The starting design, a 119-residue nanobody, sat against GrpE from Flavobacteriaceae with all three CDRs engaged. CDR1 lay between the target's helices and the edge of a strand, while CDR2 and CDR3 gathered around that strand and the loop following it.

Target sequence: MLEIINQVFSIQLKSNKENLSLFNRNVDRINHEFENLGYNIINPIGQTYRNEMTDVEANITGDFNEQMKIVKVLKPIVYKKINDQNTLVQKGIVIVE

Starting design: EVQLVESGGGLVKPGGSLRLSCAASGFTGFGYLMAWFRQAPGKEREFVSKIDYFGSTEYADSVKGRFTISRDNAKNSLYLQMNSLRAEDTAVYYCARPDDSYSRLEYIWGQGTLVTVSS

Predicted structure:
């Protein structure tokens, strides 16, 4: 399941980068089915990075400071609802600057 | 296509309150943060507030304690409650969501709503 989620995430990012909307409805429908299966898929781009964050693996450009932000997301953060709890099942892979 | 439409701007006296709304459409299926920025005449656009998908908030120092950001994920809506308004809060207020390009952090912007604080 996670590999499928990651490929759909990659398709959507590439489509956005290329300004291509042809498959937006299909991607939106697929993401809705992930939600029905209990997945909550987060793109953390723009968030202020904290060293204490447990839901990302950060690639930090330069020396850390407290004003750094997530500027690129290579893999999304993925939670799965298990017994009414959101359980982290994939850390996001991010670039911080 | 993602669209952001702001509303709720207007004319208000100093010390007054306004509530801004932003309706987002063009559902992408991912959780994103959302933000408010503002631009006063002759000045650069500046950060006001942001809220992540789970409700964690940040504020510019100039508005902290007076403005409250909130969101309704079910309605894809973002809100800004502005209290104790001052003349320096006069600006066009923009709803924003990060653009998930690989190249750099950029935002998708709404068209803006004007807030005028004047006696």
């Amino acid at each position: 399941m996670l590999e499928i989620i990651n490929q759909v995430f990659s398709i959507q990012l590439k489509s956005n980068k290329e300004n291509l909307s042809l498959f937006n409805r299909n991607v939106d429908r697929i993401n809705h089915e992930f939600e029905n299966l209990g997945y909550n898929i987060i793109n953390p781009i723009g968030q202020t990075y904290r060293n204490e964050m447990t839901d990302v693996e950060a690639n930090i450009t330069g020396d850390f400071n407290e004003q750094m932000k997530i500027v690129k997301v290579l893999k999304p953060i993925v939670y799965k609802k298990i017994n009414d709890q959101n359980t982290l099942v994939q850390k996001g892979i991010v670039i911080v600057e | 296509e993602v669209q952001l439409v702001e509303s709720g701007g207007g004319l208000v006296k100093p010390g007054g309150s306004l509530r801004l709304s932003c309706a987002a459409s063009g559902f992408t299926g991912f959780g994103y943060l959302m933000a408010w920025f503002r631009q006063a005449p002759g000045k650069e656009r500046e950060f006001v507030s942001k809220i992540d998908y789970f409700g964690s908030t940040e504020y510019a120092d100039s508005v902290k304690g007076r403005f409250t950001i909130s969101r309704d994920n079910a309605k894809n809506s973002l809100y800004l409650q502005m209290n104790s308004l001052r003349a320096e809060d006069t600006a066009v207020y923009y709803c924003a969501r990060p653009d998930d390009s690989y190249s750099r952090l950029e935002y998708i912007w709404g068209q803006g709503t004007l807030v005028t604080v004047s006696s």

Every structure and outcome here was computed rather than measured. Numbering is sequential along each chain and follows no antibody scheme.

In CDR1, Phe30 rested against target Phe9, Gln12, Asn31 and Ile41, and Gly31 made main-chain hydrogen bonds with target Ile41 and Asn43. Binder Tyr32 and Pro98 met target Ile45, while binder Tyr53 and Phe54 covered target Ile42. Each trial mutated the best design so far, the parent sequence, and was compared with it.

The first trial, Tyr53→Thr, replaced a CDR2 ring lying on target Ile42. Predicted binding moved sharply downward, and the parent was kept. The variant could not be placed reliably, but a short, branched threonine probably could not cover the surface that the ring had reached.

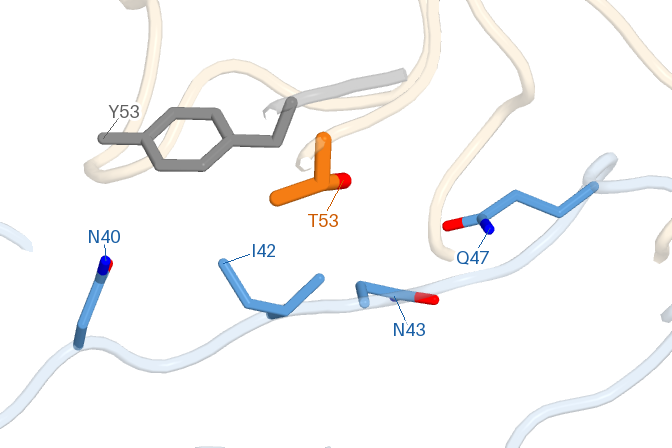
Tyr53→Thr on the parent's pose, with the old side chain gray, the new one orange, and target Asn40, Ile42, Asn43 and Gln47 blue. Only one of the repeated predictions is pictured each time, with dashes for its possible hydrogen bonds; a bond that most other predictions lack is treated as absent in the text.

Gly31→Thr added a side chain where the binder's backbone paired with target Ile41 and Asn43. The complex was predicted to form more readily, and the variant became the parent sequence. Thr31 preserved the pairing, hydrogen-bonded to target Asn40 and leaned on Ile42. Nearby, binder Asp52 and Tyr53 gained contact with the target loop as Leu33 and Lys50 lost some. Threonine probably suited this strand edge because it favors an extended backbone and offers both a hydroxyl and a methyl.

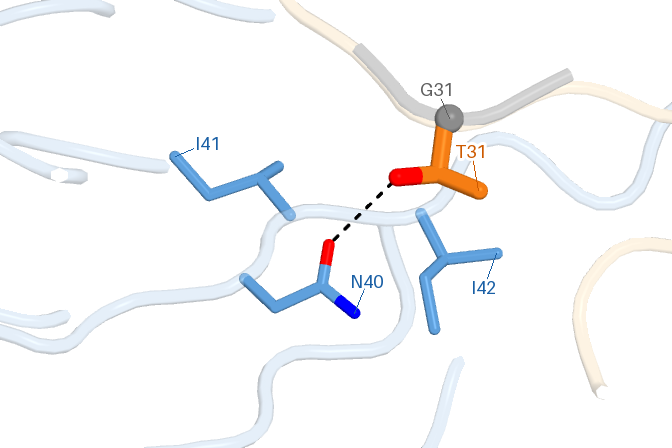
Gly31→Thr beside target Asn40, Ile41 and Ile42.

Thr28→Arg lengthened a CDR1 residue that only grazed target Gln12 and Asp28. Binding was expected to decrease, so the mutation was dropped. Arg28 did form a salt bridge with target Asp28, and the contacts therefore do not explain the result. Perhaps the ion pair failed to repay the cost of ordering and desolvating a long side chain.

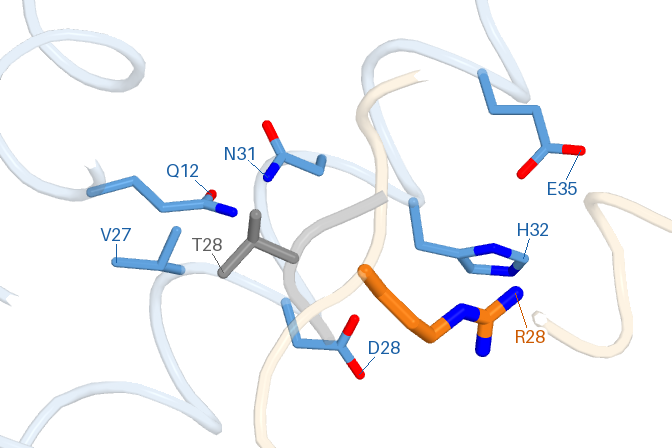
Thr28→Arg with target Gln12, Asp28, Asn31 and their neighbors.

Phe27→Tyr + Gly29→Asp altered two CDR1 residues in light contact with target Asp28, the glycine also brushing Asn31 and Ile41. Modelled binding fell far below that of the parent, which stayed in place. No dependable pose emerged. The new carboxylate may have repelled target Asp28, or the loop may have needed glycine's flexibility, but neither mutation was tested alone.

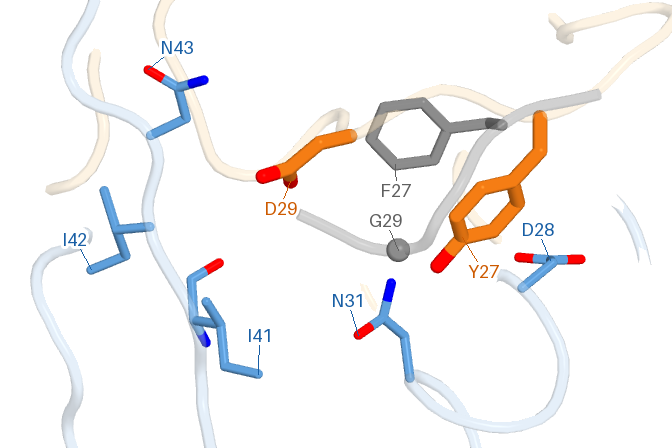
Phe27→Tyr + Gly29→Asp on the parent's pose, near target Asp28, Asn31 and Ile41.

Thr31→Glu exchanged the side chain that bonded to target Asn40 and touched Ile42. The complex was predicted to form much less readily, and threonine stayed. With the geometry uncertain, one can only infer that a long, charged residue fitted this close backbone pairing less well than glycine or threonine.

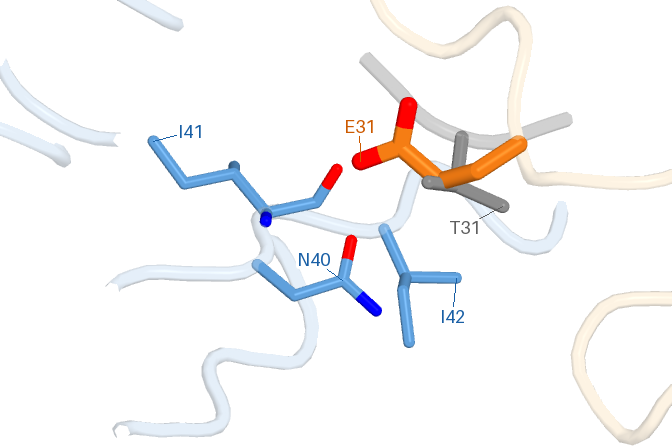
Thr31→Glu overlaid on the parent complex beside target Asn40, Ile41 and Ile42.

Thr28→His + Asp100→Tyr combined a peripheral CDR1 position with a CDR3 aspartate that touched target Leu13 and hydrogen-bonded to Asn16 and Asn43. Expected binding decreased greatly, and the pair was discarded. There was no trustworthy placement to inspect. A bulky ring could have disrupted the aspartate's polar contacts, although the histidine may have contributed.

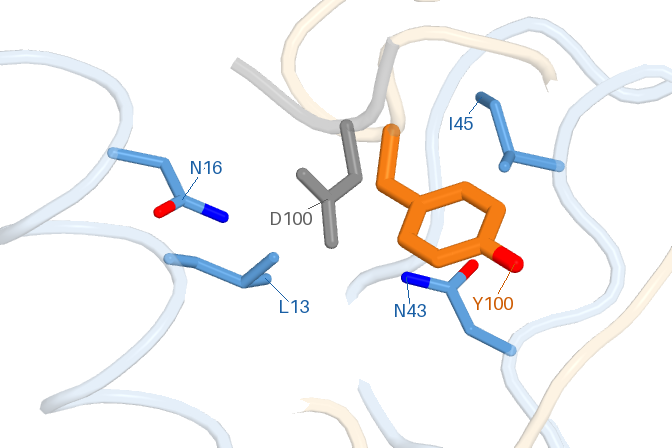
Asp100→Tyr on the parent's pose among target Leu13, Asn16, Asn43 and Ile45.

Tyr32→Leu replaced the CDR1 ring spanning target Asn43 and Ile45. Predicted binding moved steeply downward, leaving the parent unchanged. Leu32 still met Asn43 but no longer reached Ile45, and new contacts from binder Leu33 to target Gln47 and binder Phe54 to target Asp55 apparently did not compensate. Hydrophobicity without the ring's reach seemed insufficient.

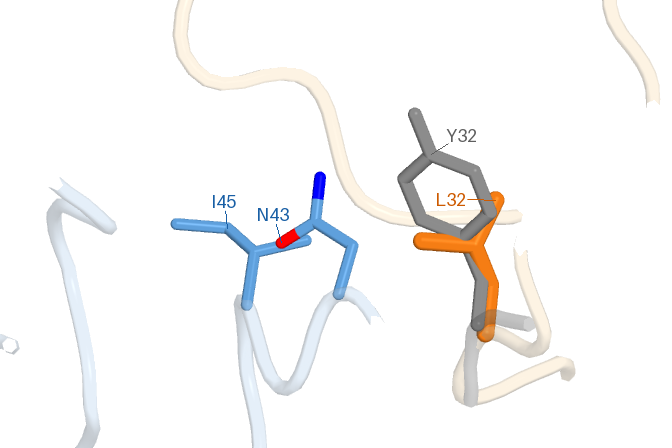
Tyr32→Leu against target Asn43 and Ile45.

Tyr32→Thr put a small polar residue at the same site over target Asn43 and Ile45. In the model the complex formed far less readily, so tyrosine was retained. The Ile45 contact vanished again, while binder Thr31 lost its hold on target Asn40 and Ile42, and binder Tyr53 its packing on Asp55. Together, the two substitutions suggested that covering target Ile45 was an important job of this ring.

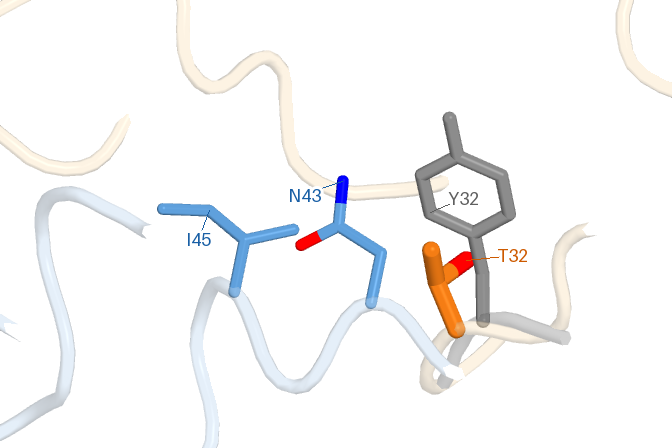
Tyr32→Thr with target Asn43 and Ile45.

Phe30→Ile + Tyr53→Asp changed two aromatics. Phe30 lay against target Phe9, Gln12 and Ile41, while Tyr53 by now contacted target Ile42, Pro44, Gln47, Met53 and Ile77 and hydrogen-bonded to Asp55. Binding was expected to weaken markedly, and neither mutation was kept. The pose was unresolved, but an aspartate would plausibly sacrifice the nonpolar packing and bring like charge toward target Asp55.

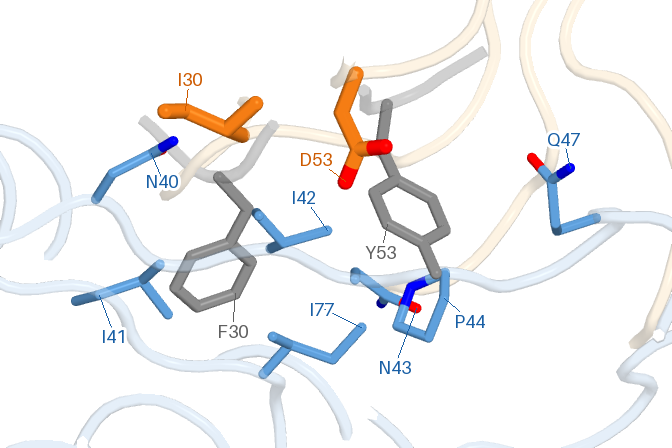
Phe30→Ile + Tyr53→Asp on the parent's pose, with target Ile41, Ile42, Pro44, Gln47 and Ile77.

Phe27→Pro substituted a residue that just skimmed target Asp28. Computed binding dropped a long way, and the parent stood. So slight a contact hardly explains the loss, and the variant had no reliable pose. Proline restricts the backbone and removes its amide hydrogen, which may have distorted CDR1.

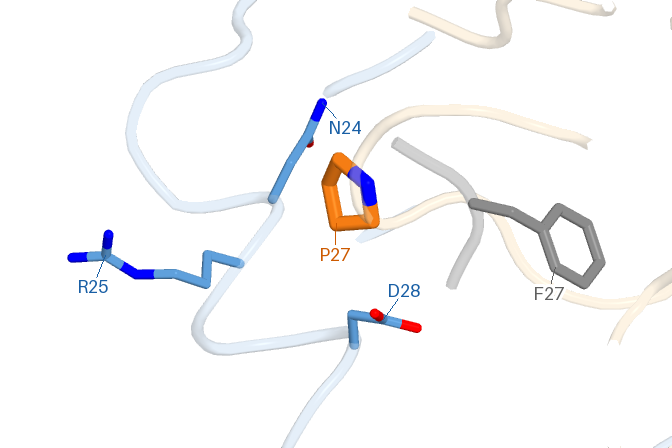
Phe27→Pro overlaid on the parent complex near target Asn24, Arg25 and Asp28.

Tyr53→Asn + Pro98→Trp replaced the ring among target Ile42, Pro44 and Asp55, along with the CDR3 proline resting on target Ile45 and Gly46. Complex formation was predicted to be much less favorable, and the pair was set aside. No convincing arrangement was found. Lost packing at binder position 53, crowding at 98, or both could have been responsible.

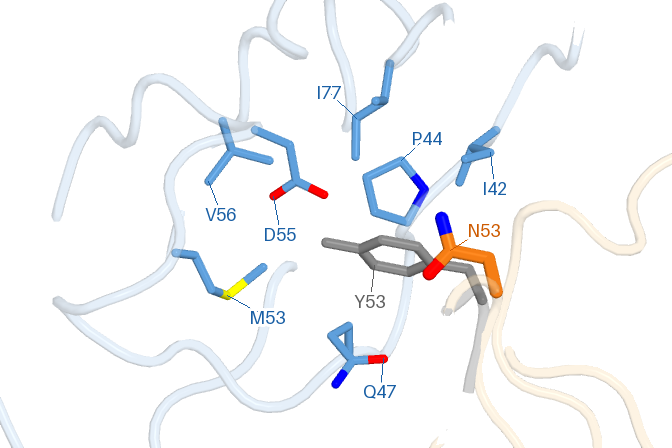
Tyr53→Asn on the parent's pose among target Ile42, Pro44, Gln47, Met53, Asp55 and Ile77.

Phe30→Tyr + Asp100→Glu added a hydroxyl to the ring against target Phe9, Gln12 and Ile41, and lengthened the acid beside target Leu13, Asn16 and Asn43. Binding was expected to increase, and this became the parent sequence. Tyr30 kept the ring's contacts, reached target Asn43 and hydrogen-bonded to Asn31. Glu100 gave up the aspartate's hydrogen bonds and lay against target Leu13, Ile45 and Lys72. The backbone of binder residues 28 and 29 also bonded to target Asp28. A better-seated CDR1 is a reasonable explanation, though the credit belongs to the pair.

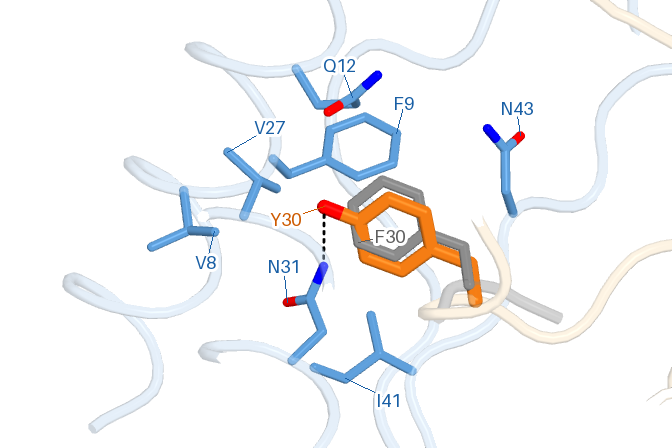
Phe30→Tyr among target Phe9, Gln12, Asn31, Ile41 and Asn43.

Tyr30→Met + Tyr53→Leu exchanged the rings that hydrogen-bonded to target Asn31 and Asp55, respectively. Predicted binding moved far downward, and both tyrosines stayed. The variant could not be positioned with any certainty. Its side chains remained hydrophobic, so the loss probably reflected their shape or the missing hydroxyls.

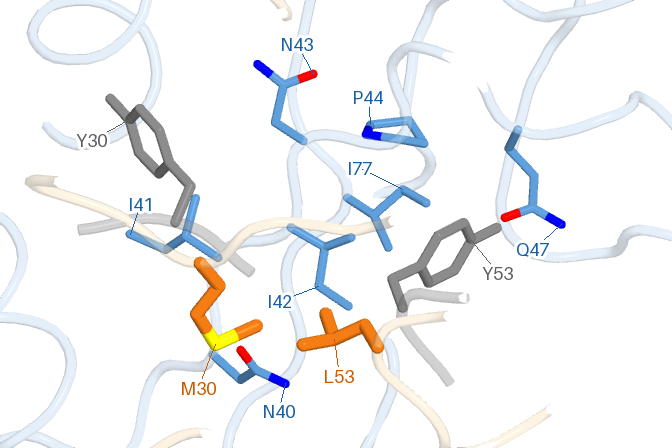
Tyr30→Met + Tyr53→Leu on the parent's pose, near target Ile41, Ile42, Pro44 and Ile77.

Phe27→Gln + Leu105→His made two hydrophobic positions polar. In this parent, Phe27 lay against target Gln12, Val27 and Asp28, and Leu105 in CDR3 against target Ile45, Gly46 and Val71. The complex was predicted to form more readily, and both mutations were carried forward. Gln27 still touched target Gln12, hydrogen-bonded to Asn16 and bonded through its backbone to Asp28, which binder Gly29 released. His105 met target Lys69, while binder Tyr102 took up Val71. Glutamine plausibly suited this polar helical surface, but its effect was not separated from the histidine's.

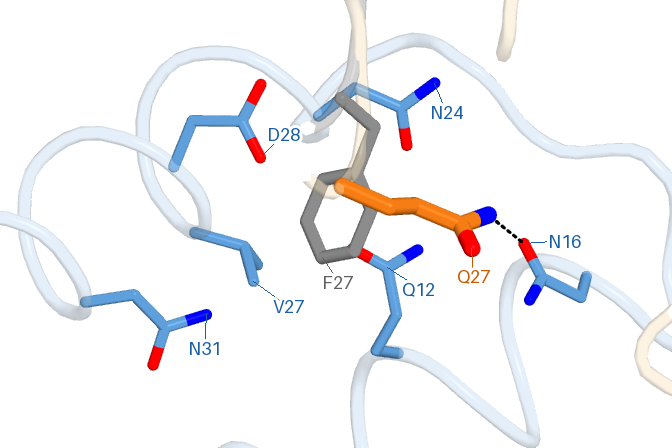
Phe27→Gln with target Gln12, Asn16, Val27 and Asp28.

Leu33→Ile + Pro98→Met changed two residues facing the target loop: Leu33 lightly brushed Ile45 through Gln47, and Pro98 sat on Ile45 and Gly46. Expected binding decreased severely, and the parent was retained. No clear binding mode remained. Both variants lacking Pro98 fared badly, consistent with a need for its compact, rigid ring, although each carried a second mutation.

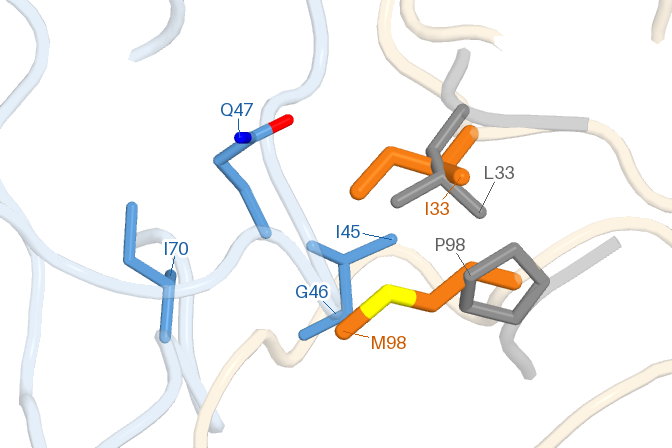
Leu33→Ile + Pro98→Met on the parent's pose beside target Ile45, Gly46, Gln47 and Ile70.

Tyr30→Ile replaced the ring that touched target Phe9, Gln12 and Ile41 and bonded to Asn31. Modelled binding moved neither up nor down to any real extent, so the parent stayed. Ile30 contacted target Phe9, Ile41 and Asn43. The backbone of binder Thr28 picked up target Asn31 as that of Gln27 let go of Asp28. Nonpolar packing thus seemed sufficient here, which also pointed toward Tyr53→Asp as the main liability in its earlier pairing with Ile30, albeit in a different parent.

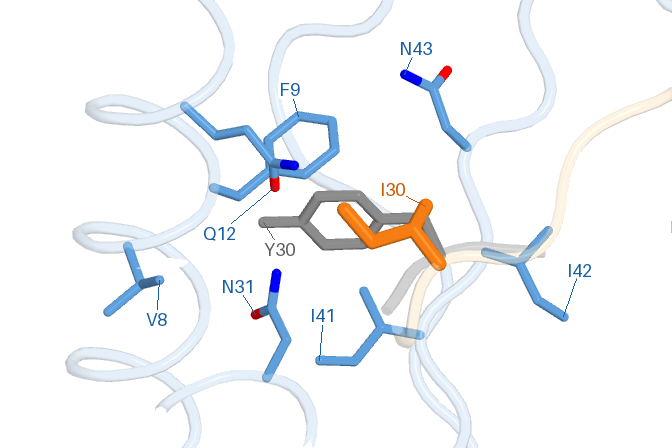
Tyr30→Ile among target Phe9, Gln12, Asn31, Ile41 and Asn43.

Tyr30→Trp + Asp52→Asn enlarged that same ring and neutralized a CDR2 residue touching target Gln47. The complex was predicted to form far less readily, and the pair was rejected. Without a credible pose the cause remained open: the indole may have been too large, or Asp52 may have helped organize CDR2.

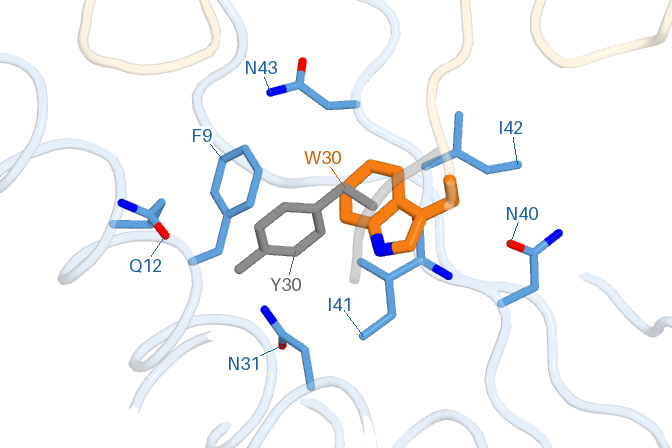
Tyr30→Trp overlaid on the parent complex near target Phe9, Gln12, Asn31 and Ile41.

Tyr30→Asp put a short acid in place of the ring against target Phe9, Gln12, Asn31 and Ile41. Binding was expected to decrease greatly, and tyrosine remained. The variant had no well-defined placement. Since phenylalanine, tyrosine and isoleucine were all accommodated, the likely penalty was burying a charge against nonpolar side chains.

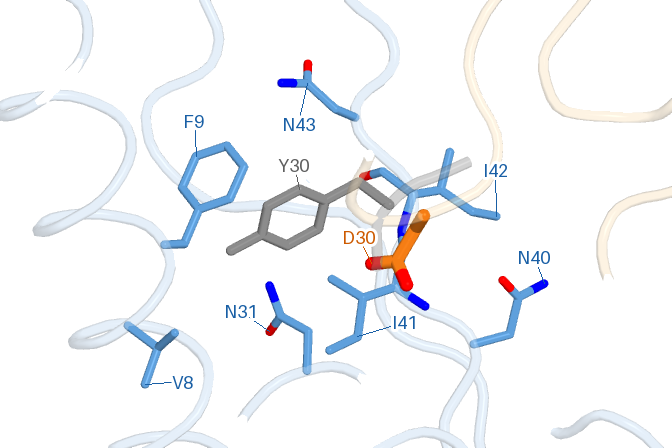
Tyr30→Asp on the parent's pose with target Val8, Phe9, Asn31 and Ile41.

The best design overall carried Phe27→Gln + Phe30→Tyr + Gly31→Thr + Asp100→Glu + Leu105→His. Its predicted binding was far better than that of the starting design, and its interface was modelled with confidence.

Final design: EVQLVESGGGLVKPGGSLRLSCAASGQTGYTYLMAWFRQAPGKEREFVSKIDYFGSTEYADSVKGRFTISRDNAKNSLYLQMNSLRAEDTAVYYCARPDESYSRHEYIWGQGTLVTVSS

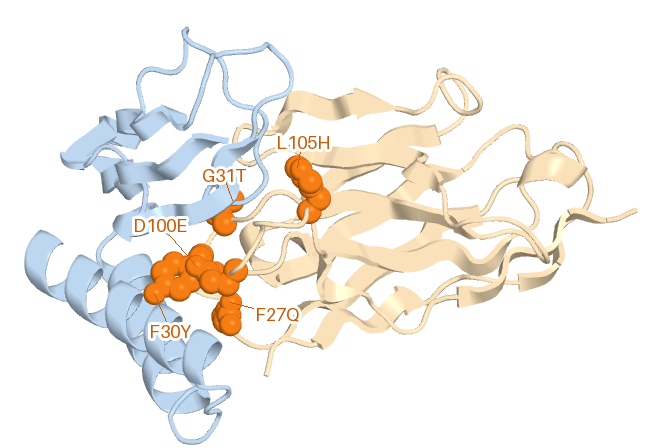
The whole final complex, with the target pale blue, the binder pale orange and the side chains that differ from the start as orange spheres.

Against this target, the predictions favored a binder that paired its backbone with target Ile41 and Asn43 and packed closely on either side. At binder position 31, threonine did best, engaging target Asn40 and Ile42. Position 30 called for a sizeable hydrophobic side chain against target Phe9 and Ile41, with tyrosine and isoleucine about equal. Position 32 favored tyrosine's reach to target Ile45, and position 53 a tyrosine lying across target Ile42, Pro44 and Ile77 while bonding to Asp55. Support for binder Pro98, and for polar Gln27, Glu100 and His105 around this core, was less direct because it came from paired mutations.

The predictions argued against acidic residues at binder positions 30 and 31, smaller side chains at 32 and 53, proline at 27 and arginine at 28, and more tentatively against extra bulk at 98 or tryptophan at 30. They favored added hydrogen bonds where the backbone pairing and the hydrophobic core of the interface stayed intact.